# Fitting an antibody to an arginine-rich helical surface

An arginine ends in a positive charge that pairs well with carboxylates, but its long stem and flat tip can also lie against nonpolar side chains. A binder facing a cluster of arginines must somehow divide its surface between charge pairing and packing. That was the problem posed by this site on a putative proteic killer suppression protein from Microbacterium.

Target sequence: MQLQFGDEELEHLAYETVSGADGWPAPLLRRYRRVLQMISAATSPADLEALLSLRVLSAPSGVASGATLRIDDEHRLRVSYPRVNSGAVAVIEAVEQD

Starting antibody Fv: VH: EVQLVESGGGLVQPGGSLRLSCATSGFTSSGYLMSWVRQAPGKGLVWIGEVFSVFGLANYTPSLKDQFTISRDNAKNTLYLQMNSLRAEDTAVYYCTRDKVYVDEDVGFAEAYWGQGTLVTVSS VL: DIQMTQSPSSLSASVGDRVTITCRASQDVGKQLNWYQQKPGKAPKLLIYYADKLQSGVPSRFSGSGSGTDFTFTISSLQPEDIATYYCQQDFYDPETFGQGTKLEIK

Structure prediction before any mutation:
Amino acid sequence: MQLQFGDEELEHLAYETVSGADGWPAPLLRRYRRVLQMISAATSPADLEALLSLRVLSAPSGVASGATLRIDDEHRLRVSYPRVNSGAVAVIEAVEQD
Amino acid sequence: EVQLVESGGGLVQPGGSLRLSCATSGFTSSGYLMSWVRQAPGKGLVWIGEVFSVFGLANYTPSLKDQFTISRDNAKNTLYLQMNSLRAEDTAVYYCTRDKVYVDEDVGFAEAYWGQGTLVTVSS
Amino acid sequence: DIQMTQSPSSLSASVGDRVTITCRASQDVGKQLNWYQQKPGKAPKLLIYYADKLQSGVPSRFSGSGSGTDFTFTISSLQPEDIATYYCQQDFYDPETFGQGTKLEIK
Repeated sequence: MQLQFGDEELEHLAYETVSGADGWPAPLLRRYRRVLQMISAATSPADLEALLSLRVLSAPSGVASGATLRIDDEHRLRVSYPRVNSGAVAVIEAVEQD
Repeated sequence: EVQLVESGGGLVQPGGSLRLSCATSGFTSSGYLMSWVRQAPGKGLVWIGEVFSVFGLANYTPSLKDQFTISRDNAKNTLYLQMNSLRAEDTAVYYCTRDKVYVDEDVGFAEAYWGQGTLVTVSS
Repeated sequence: DIQMTQSPSSLSASVGDRVTITCRASQDVGKQLNWYQQKPGKAPKLLIYYADKLQSGVPSRFSGSGSGTDFTFTISSLQPEDIATYYCQQDFYDPETFGQGTKLEIK
């Protein structure tokens, strides 16, 4: 899927070398980037649900196009799937701590 | 069939440069995290760095980052390792790798696919 | 960098023996610990990932256990084709680091 970012800091963490002073532990940054790679490699949200290791949590029924994906034991990635004219898009919205 | 084929190794003088290639087939390499690992003769394995294929951002072992550059050509399905200011200690077999995609509930990262390696010898 | 210390550095055992190799990380790596087999002149082969998960196509005589800093790799019944050097590797921290290797030989 094509990635977009709803938060500039999340985009910065995906693309740029960051110092430890930017607040993310190195293991969290590694897992975040690798989860983004899995989302990018997937052709649809259904492909991500097949990856049980991500522990995809679908949005509440009837309304939302989105999911919460496991990054590690303490962090989750919130994504949304807007409808677009071509291809599938995943918007990276937030990293949430449990 | 997933294949990784390294090339471009050989004999080079100290201070020289060399570019290694990793031709990939059986998958779309832009969808995967790709890495370089080296092994000096009779020694252990050393991770050099990885490239976030979708973003083009590379990450390196800090002591090597000024000497090595990882790049890629998505149209050719090829990964590159540019090596500069080579020294005798850089003599090694150089491997390219692709990470495993996990299908169980735990997220993990391991180099599951390795090329055959290409030998670089840095000698006068 | 995370230091990975394997023990023993070399091992000689008979066909059918139970073989145990240990790996200690200098810091907590959770379960992000992998085991590789490397035969002479060949690329490393992934056997065990995430401390205890068997890679597809790997014989069930191979197993791994542990978490945090202390990890164990076991061959339940050594076969002649298991002659190799074995490496542990952590992929929790940058840079990824390998143990120094354990050379396994048949008596």

All structures and outcomes described here were computed, and none was measured in an experiment. Antibody residues are marked HC (heavy chain) or LC (light chain) and numbered sequentially along each chain, and unmarked residues belong to the target. Each mutant was compared with its parent, the best design up to that point.

In the starting model, LC D94 and LC E96 formed salt bridges with R30, while LC E96 and HC E50 paired with R34. LC F92 and LC Y93 rested on P27, and HC F52 lay against R33 and R34. The backbone of HC G31 hydrogen-bonded to Q37.

## 1. HC D106F and LC D94I

With HC D106F and LC D94I, the antibody was predicted to bind worse. HC D106 had only grazed S53, R55 and R70, whereas LC D94 had packed against R30 and paired with its charge. Isoleucine cannot form that salt bridge, which is a plausible cause. The mutant had no reliable pose, however, so its new contacts were unknown.

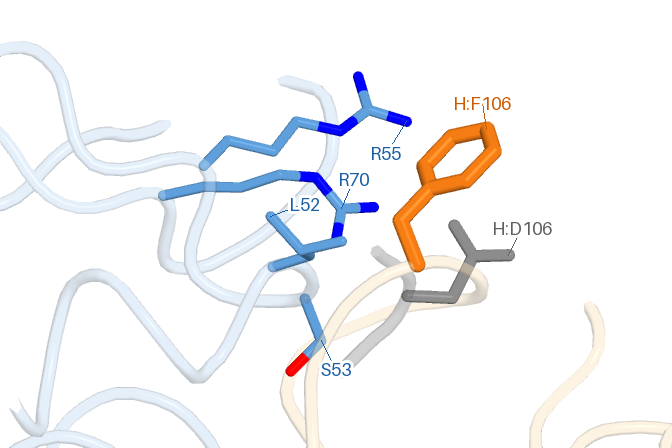
HC D106F overlaid on the parent's pose near L52, S53, R55 and R70, with the old side chain gray, the new one orange and target residues blue. The close-ups each come from a single predicted structure, whose polar contacts are dashed; the text counts only contacts that most of the models share.

## 2. HC F52D and LC Y93W

Predicted binding was much weaker after HC F52D and LC Y93W. The ring of HC F52 had covered R33 and R34, and aspartate offers a complementary charge but far less surface. Tryptophan may also have fitted P27 poorly in place of LC Y93. Without a dependable model of the complex, neither explanation could be confirmed.

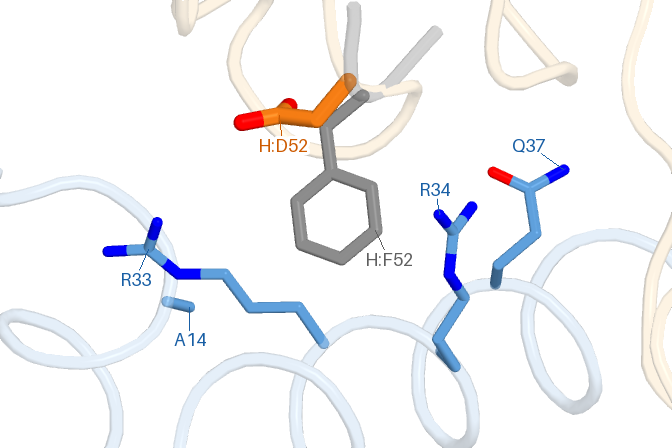
HC F52D with target residues A14, R33, R34 and Q37.

## 3. HC D104E and LC Y50F

The mutant carrying HC D104E and LC Y50F came out behind in the prediction. Both changes were conservative, lengthening an acid that brushed S53 and removing a hydroxyl from a residue with no steady target contact. No trustworthy pose emerged, and the parent's contacts did not explain the loss.

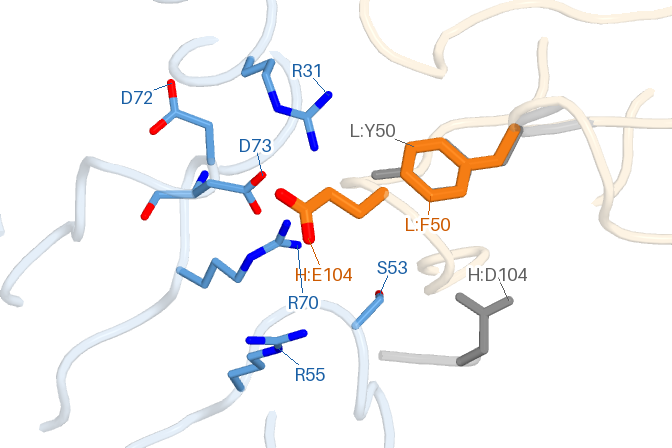
HC D104E and LC Y50F overlaid on the parent's pose, with R31, S53, R55, R70, D72 and D73.

## 4. HC V54I and HC D99R

HC V54I together with HC D99R made predicted affinity fall sharply. HC V54 had lightly touched S40, and HC D99 had no persistent contact. The mutant could not be placed with confidence. Turning an acid into an arginine near such a positive surface may have caused repulsion, although crowding by the larger isoleucine was also possible.

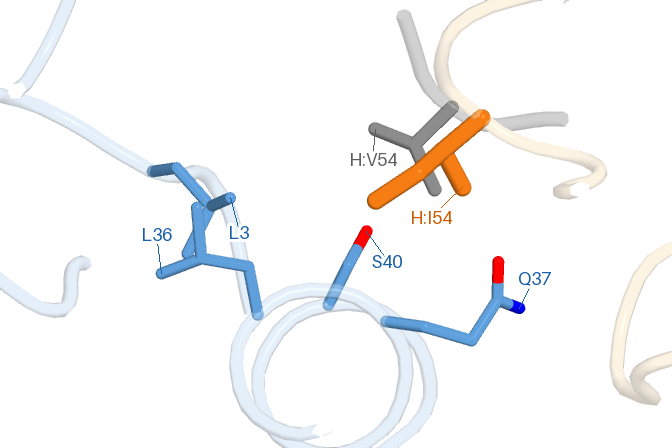
HC V54I with L3, L36, Q37 and S40.

## 5. HC E105H and HC F109E

The pair HC E105H and HC F109E was predicted to bind worse. These CDR-H3 residues had only skimmed S53 and M38, respectively, and the mutant's pose was uncertain. Glutamate would be a poor partner for a nonpolar methionine, but such faint contacts gave little basis for an explanation.

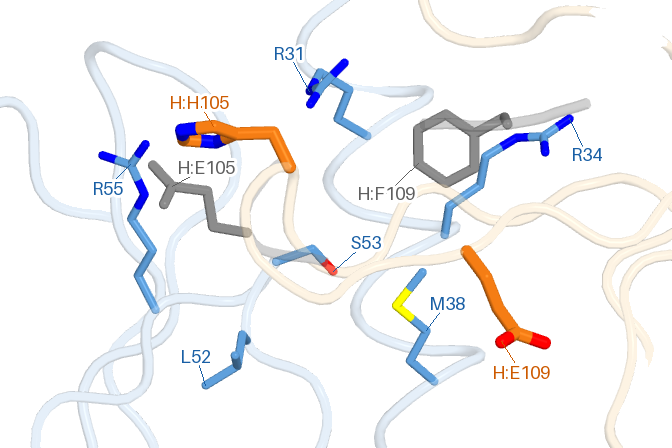
HC F109E and HC E105H overlaid on the parent's pose, with R31, R34, M38, L52, S53 and R55.

## 6. HC E105L, HC F109W and LC Y93H

Combining HC E105L, HC F109W and LC Y93H gave weaker predicted binding. The first two put more hydrophobic bulk at the marginal contacts with S53 and M38, while the third placed a smaller, more polar ring at the position facing P27. No convincing pose showed which change mattered.

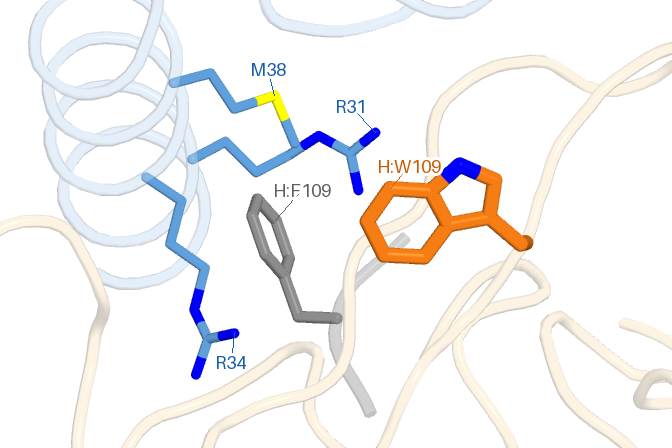
HC F109W overlaid on the parent's pose near R31, R34 and M38.

## 7. HC V54A, HC V107P and LC F92R

HC V54A, HC V107P and LC F92R left predicted affinity about the same. HC A54 lost the light touch on S40, HC P107 gave up valine's packing on S53 and L54, and LC R92 only grazed P27 and R30. Meanwhile, HC F52 gained packing on L3 and L36, and HC V103 reached M38. Gains and losses may have cancelled, and the starting design remained the parent.

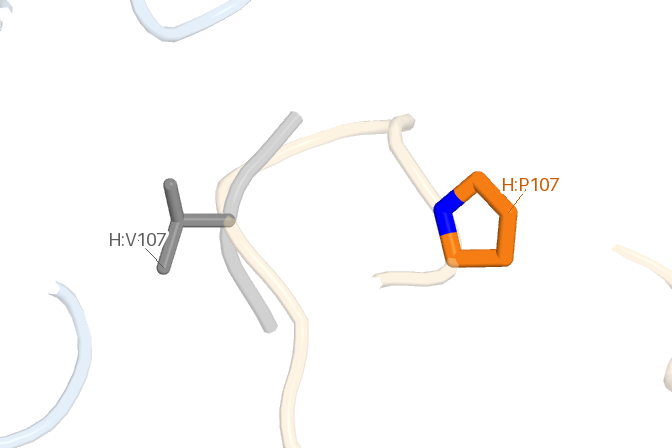
HC V107P with the parent overlaid on the mutant's pose, where no target residue is close enough to be drawn.

## 8. HC G31S, HC V107P and LC Q32D

The mutant with HC G31S, HC V107P and LC Q32D came out far behind in the prediction and had no reliable pose. LC Q32 had hydrogen-bonded to R31, which a shorter aspartate might fail to reach despite its favorable charge. Serine could have disturbed the backbone bond from HC G31 to Q37. Proline again replaced the valine on S53 and L54, though the previous mutant had accommodated that change.

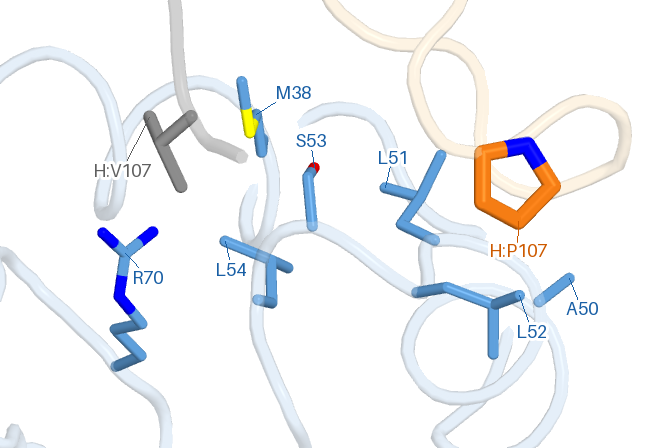
HC V107P overlaid on the parent's pose, with M38, A50, L51, L52, S53, L54 and R70.

## 9. HC D104N and LC D94G

Predicted affinity fell steeply with HC D104N and LC D94G. Each removed a negative charge, one from the fringe near S53 and the other from the salt bridge with R30. Glycine also left no side chain to pack on R30 and may have loosened CDR-L3. The mutant's own contacts could not be established.

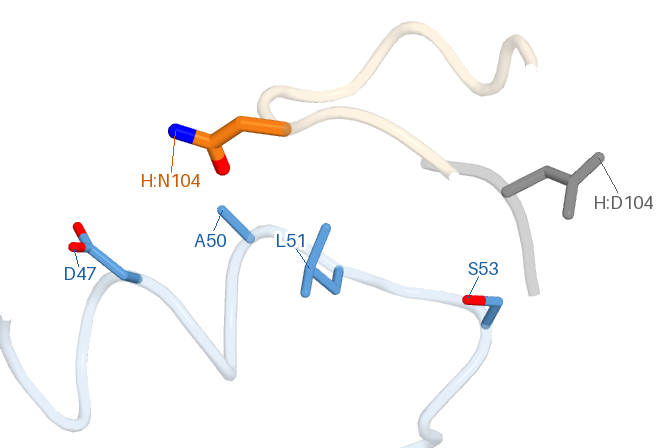
HC D104N overlaid on the parent's pose, with D47, A50, L51 and S53.

## 10. HC Y32N, HC E105Y and HC D106Q

After HC Y32N, HC E105Y and HC D106Q, the antibody was predicted to bind worse. HC Y32 had brushed Q37, both acids had grazed S53, and HC D106 also lay near R55 and R70. Losing negative charge might have reduced attraction to the site, but there was no secure pose to support this.

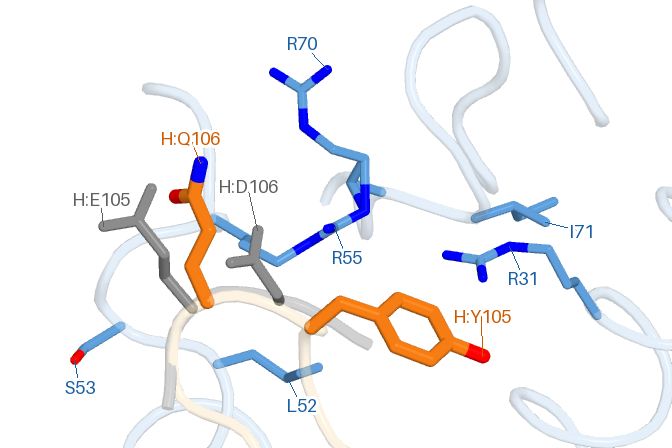
HC D106Q and HC E105Y with R31, L52, S53, R55, R70 and I71.

## 11. HC G31D, HC L33I and LC F92R

The combination of HC G31D, HC L33I and LC F92R was predicted to bind better. HC D31 kept the backbone hydrogen bond to Q37 and added packing on A41. HC I33 settled against R34 and Q37, which leucine had hardly reached, perhaps because isoleucine branches closer to the backbone. LC R92 packed on P27 as phenylalanine had, and the HC V103 backbone gained a hydrogen bond to R31. A closer CDR-H1 fit was a reasonable explanation, though no mutation was tested alone. This mutant became the parent.

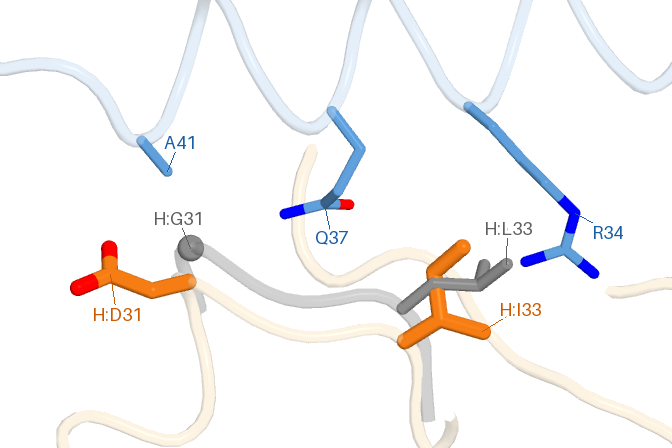
HC G31D and HC L33I with R34, Q37 and A41.

## 12. HC A58L, LC Y93R and LC E96Q

Introducing HC A58L, LC Y93R and LC E96Q made predicted binding far weaker. HC A58 had no lasting contact, but LC Y93 had packed on P27 and LC E96 had bridged R30 and R34. Neutralizing that acid while adding an arginine probably made CDR-L3 a poorer electrostatic match, although the mutant's pose was unresolved.

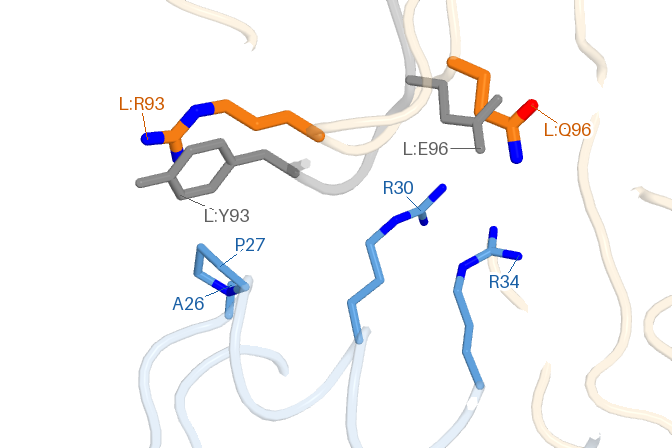
LC E96Q and LC Y93R with A26, P27, R30 and R34.

## 13. HC S30L, HC K100Q and LC D94N

HC S30L, HC K100Q and LC D94N put the mutant far behind in the prediction, with no dependable pose. The HC S30 backbone had bonded to Q37, and HC K100 had just touched R34. Asparagine kept the shape of LC D94 but lacked the charge for its salt bridge to R30. Every replacement of this aspartate had accompanied a predicted loss, suggesting that its charge mattered, though other mutations were always present.

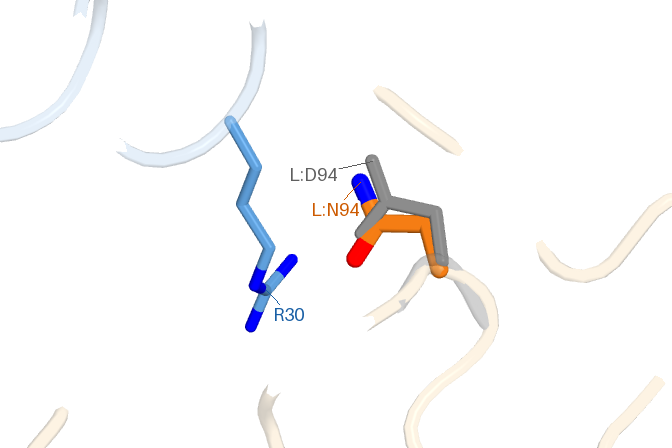
LC D94N overlaid on the parent's pose beside R30.

## 14. HC V54A and HC V107P

Predicted affinity rose with HC V54A and HC V107P. Valine at HC position 54 had merely brushed Q37 and S40, whereas alanine packed on Q37 and hydrogen-bonded to it through the backbone. The smaller side chain may have let the loop approach more closely. HC P107 gave up valine's contact with L54, and the bond from HC V103 to R31 disappeared, but HC L57 gained packing on E16 and T17, and HC Y102 on M38.

This design differed from mutant 7 only by HC G31D and HC L33I, which supported a contribution from that CDR-H1 pair. It became the next parent.

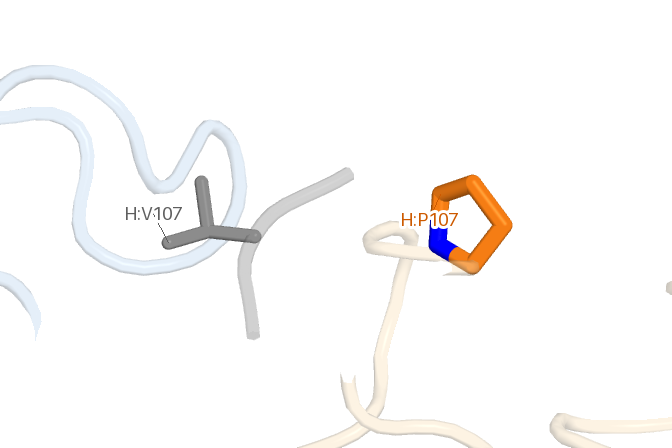
HC V107P with the parent overlaid on the mutant's pose, and no target residue near enough to be shown.

## 15. HC D106F and HC E111M

The mutant bearing HC D106F and HC E111M came out ahead in the prediction and replaced the parent. HC D106 had by now packed on L51, L52 and S53 and hydrogen-bonded to the latter two. Phenylalanine instead lay against R31, R70, D72 and D73, plausibly using the arginines as packing surfaces. HC position 111 made no steady contact before or after, so its contribution was unclear.

Contacts around R34 also changed. HC P107 packed on it and the HC G108 backbone bonded to it, while HC E50 lost its salt bridge there and HC F52 its packing. HC F109 gained R30, and HC L57 left E16. HC D106F had also appeared in mutant 1, so that earlier loss may have reflected LC D94I or the different parent.

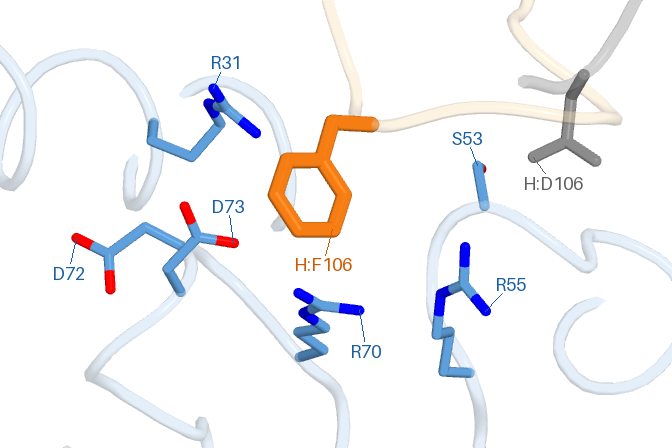
HC D106F with the parent overlaid on the mutant's pose, showing R31, S53, R55, R70, D72 and D73.

## The resulting design and what the target favors

Mutant 15 was the best design overall and was predicted to bind far better than the start, with moderate confidence in its modelled interface. It carried HC G31D, HC L33I, HC V54A, HC D106F, HC V107P, HC E111M and LC F92R.

Final sequence: VH: EVQLVESGGGLVQPGGSLRLSCATSGFTSSDYIMSWVRQAPGKGLVWIGEVFSAFGLANYTPSLKDQFTISRDNAKNTLYLQMNSLRAEDTAVYYCTRDKVYVDEFPGFAMAYWGQGTLVTVSS VL: DIQMTQSPSSLSASVGDRVTITCRASQDVGKQLNWYQQKPGKAPKLLIYYADKLQSGVPSRFSGSGSGTDFTFTISSLQPEDIATYYCQQDRYDPETFGQGTKLEIK

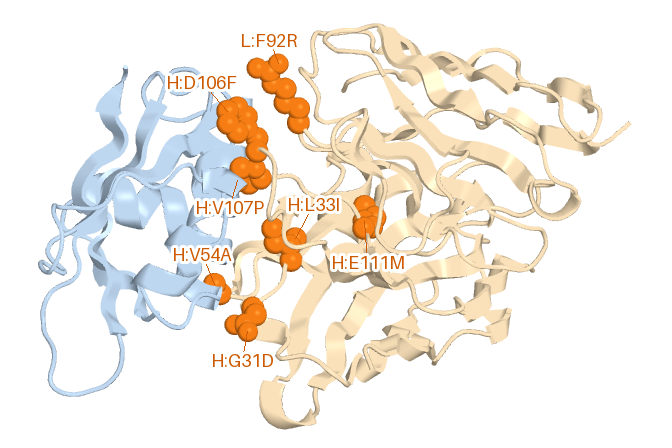
The whole final complex, with the target pale blue, the binder pale orange and side chains that differ from the start shown as orange spheres.

The predictions favored meeting the arginines with both charge and packing. In the final model, LC D94, LC E96 and HC E50 paired with R30, HC D99 paired with R34, and LC Q32 hydrogen-bonded to R31. Nonpolar side chains covered the same cluster, with HC F52 and HC L57 on R33, HC I33, HC P107 and HC F109 on R34, and HC F106 on R31 and R70.

Q37 was held by backbone hydrogen bonds from HC S30, HC D31, HC S53 and HC A54, an arrangement that appeared to suit a small side chain at HC position 54. At the edges, HC F55 packed on Y15 and L36, and LC R92 and LC Y93 on P27.

The predictions argued against removing the acids at LC D94, LC E96 or HC D99, or replacing the rings at HC F52, HC F109 or LC Y93. Because mutations always came in groups, these cautions apply most firmly to the combinations tried.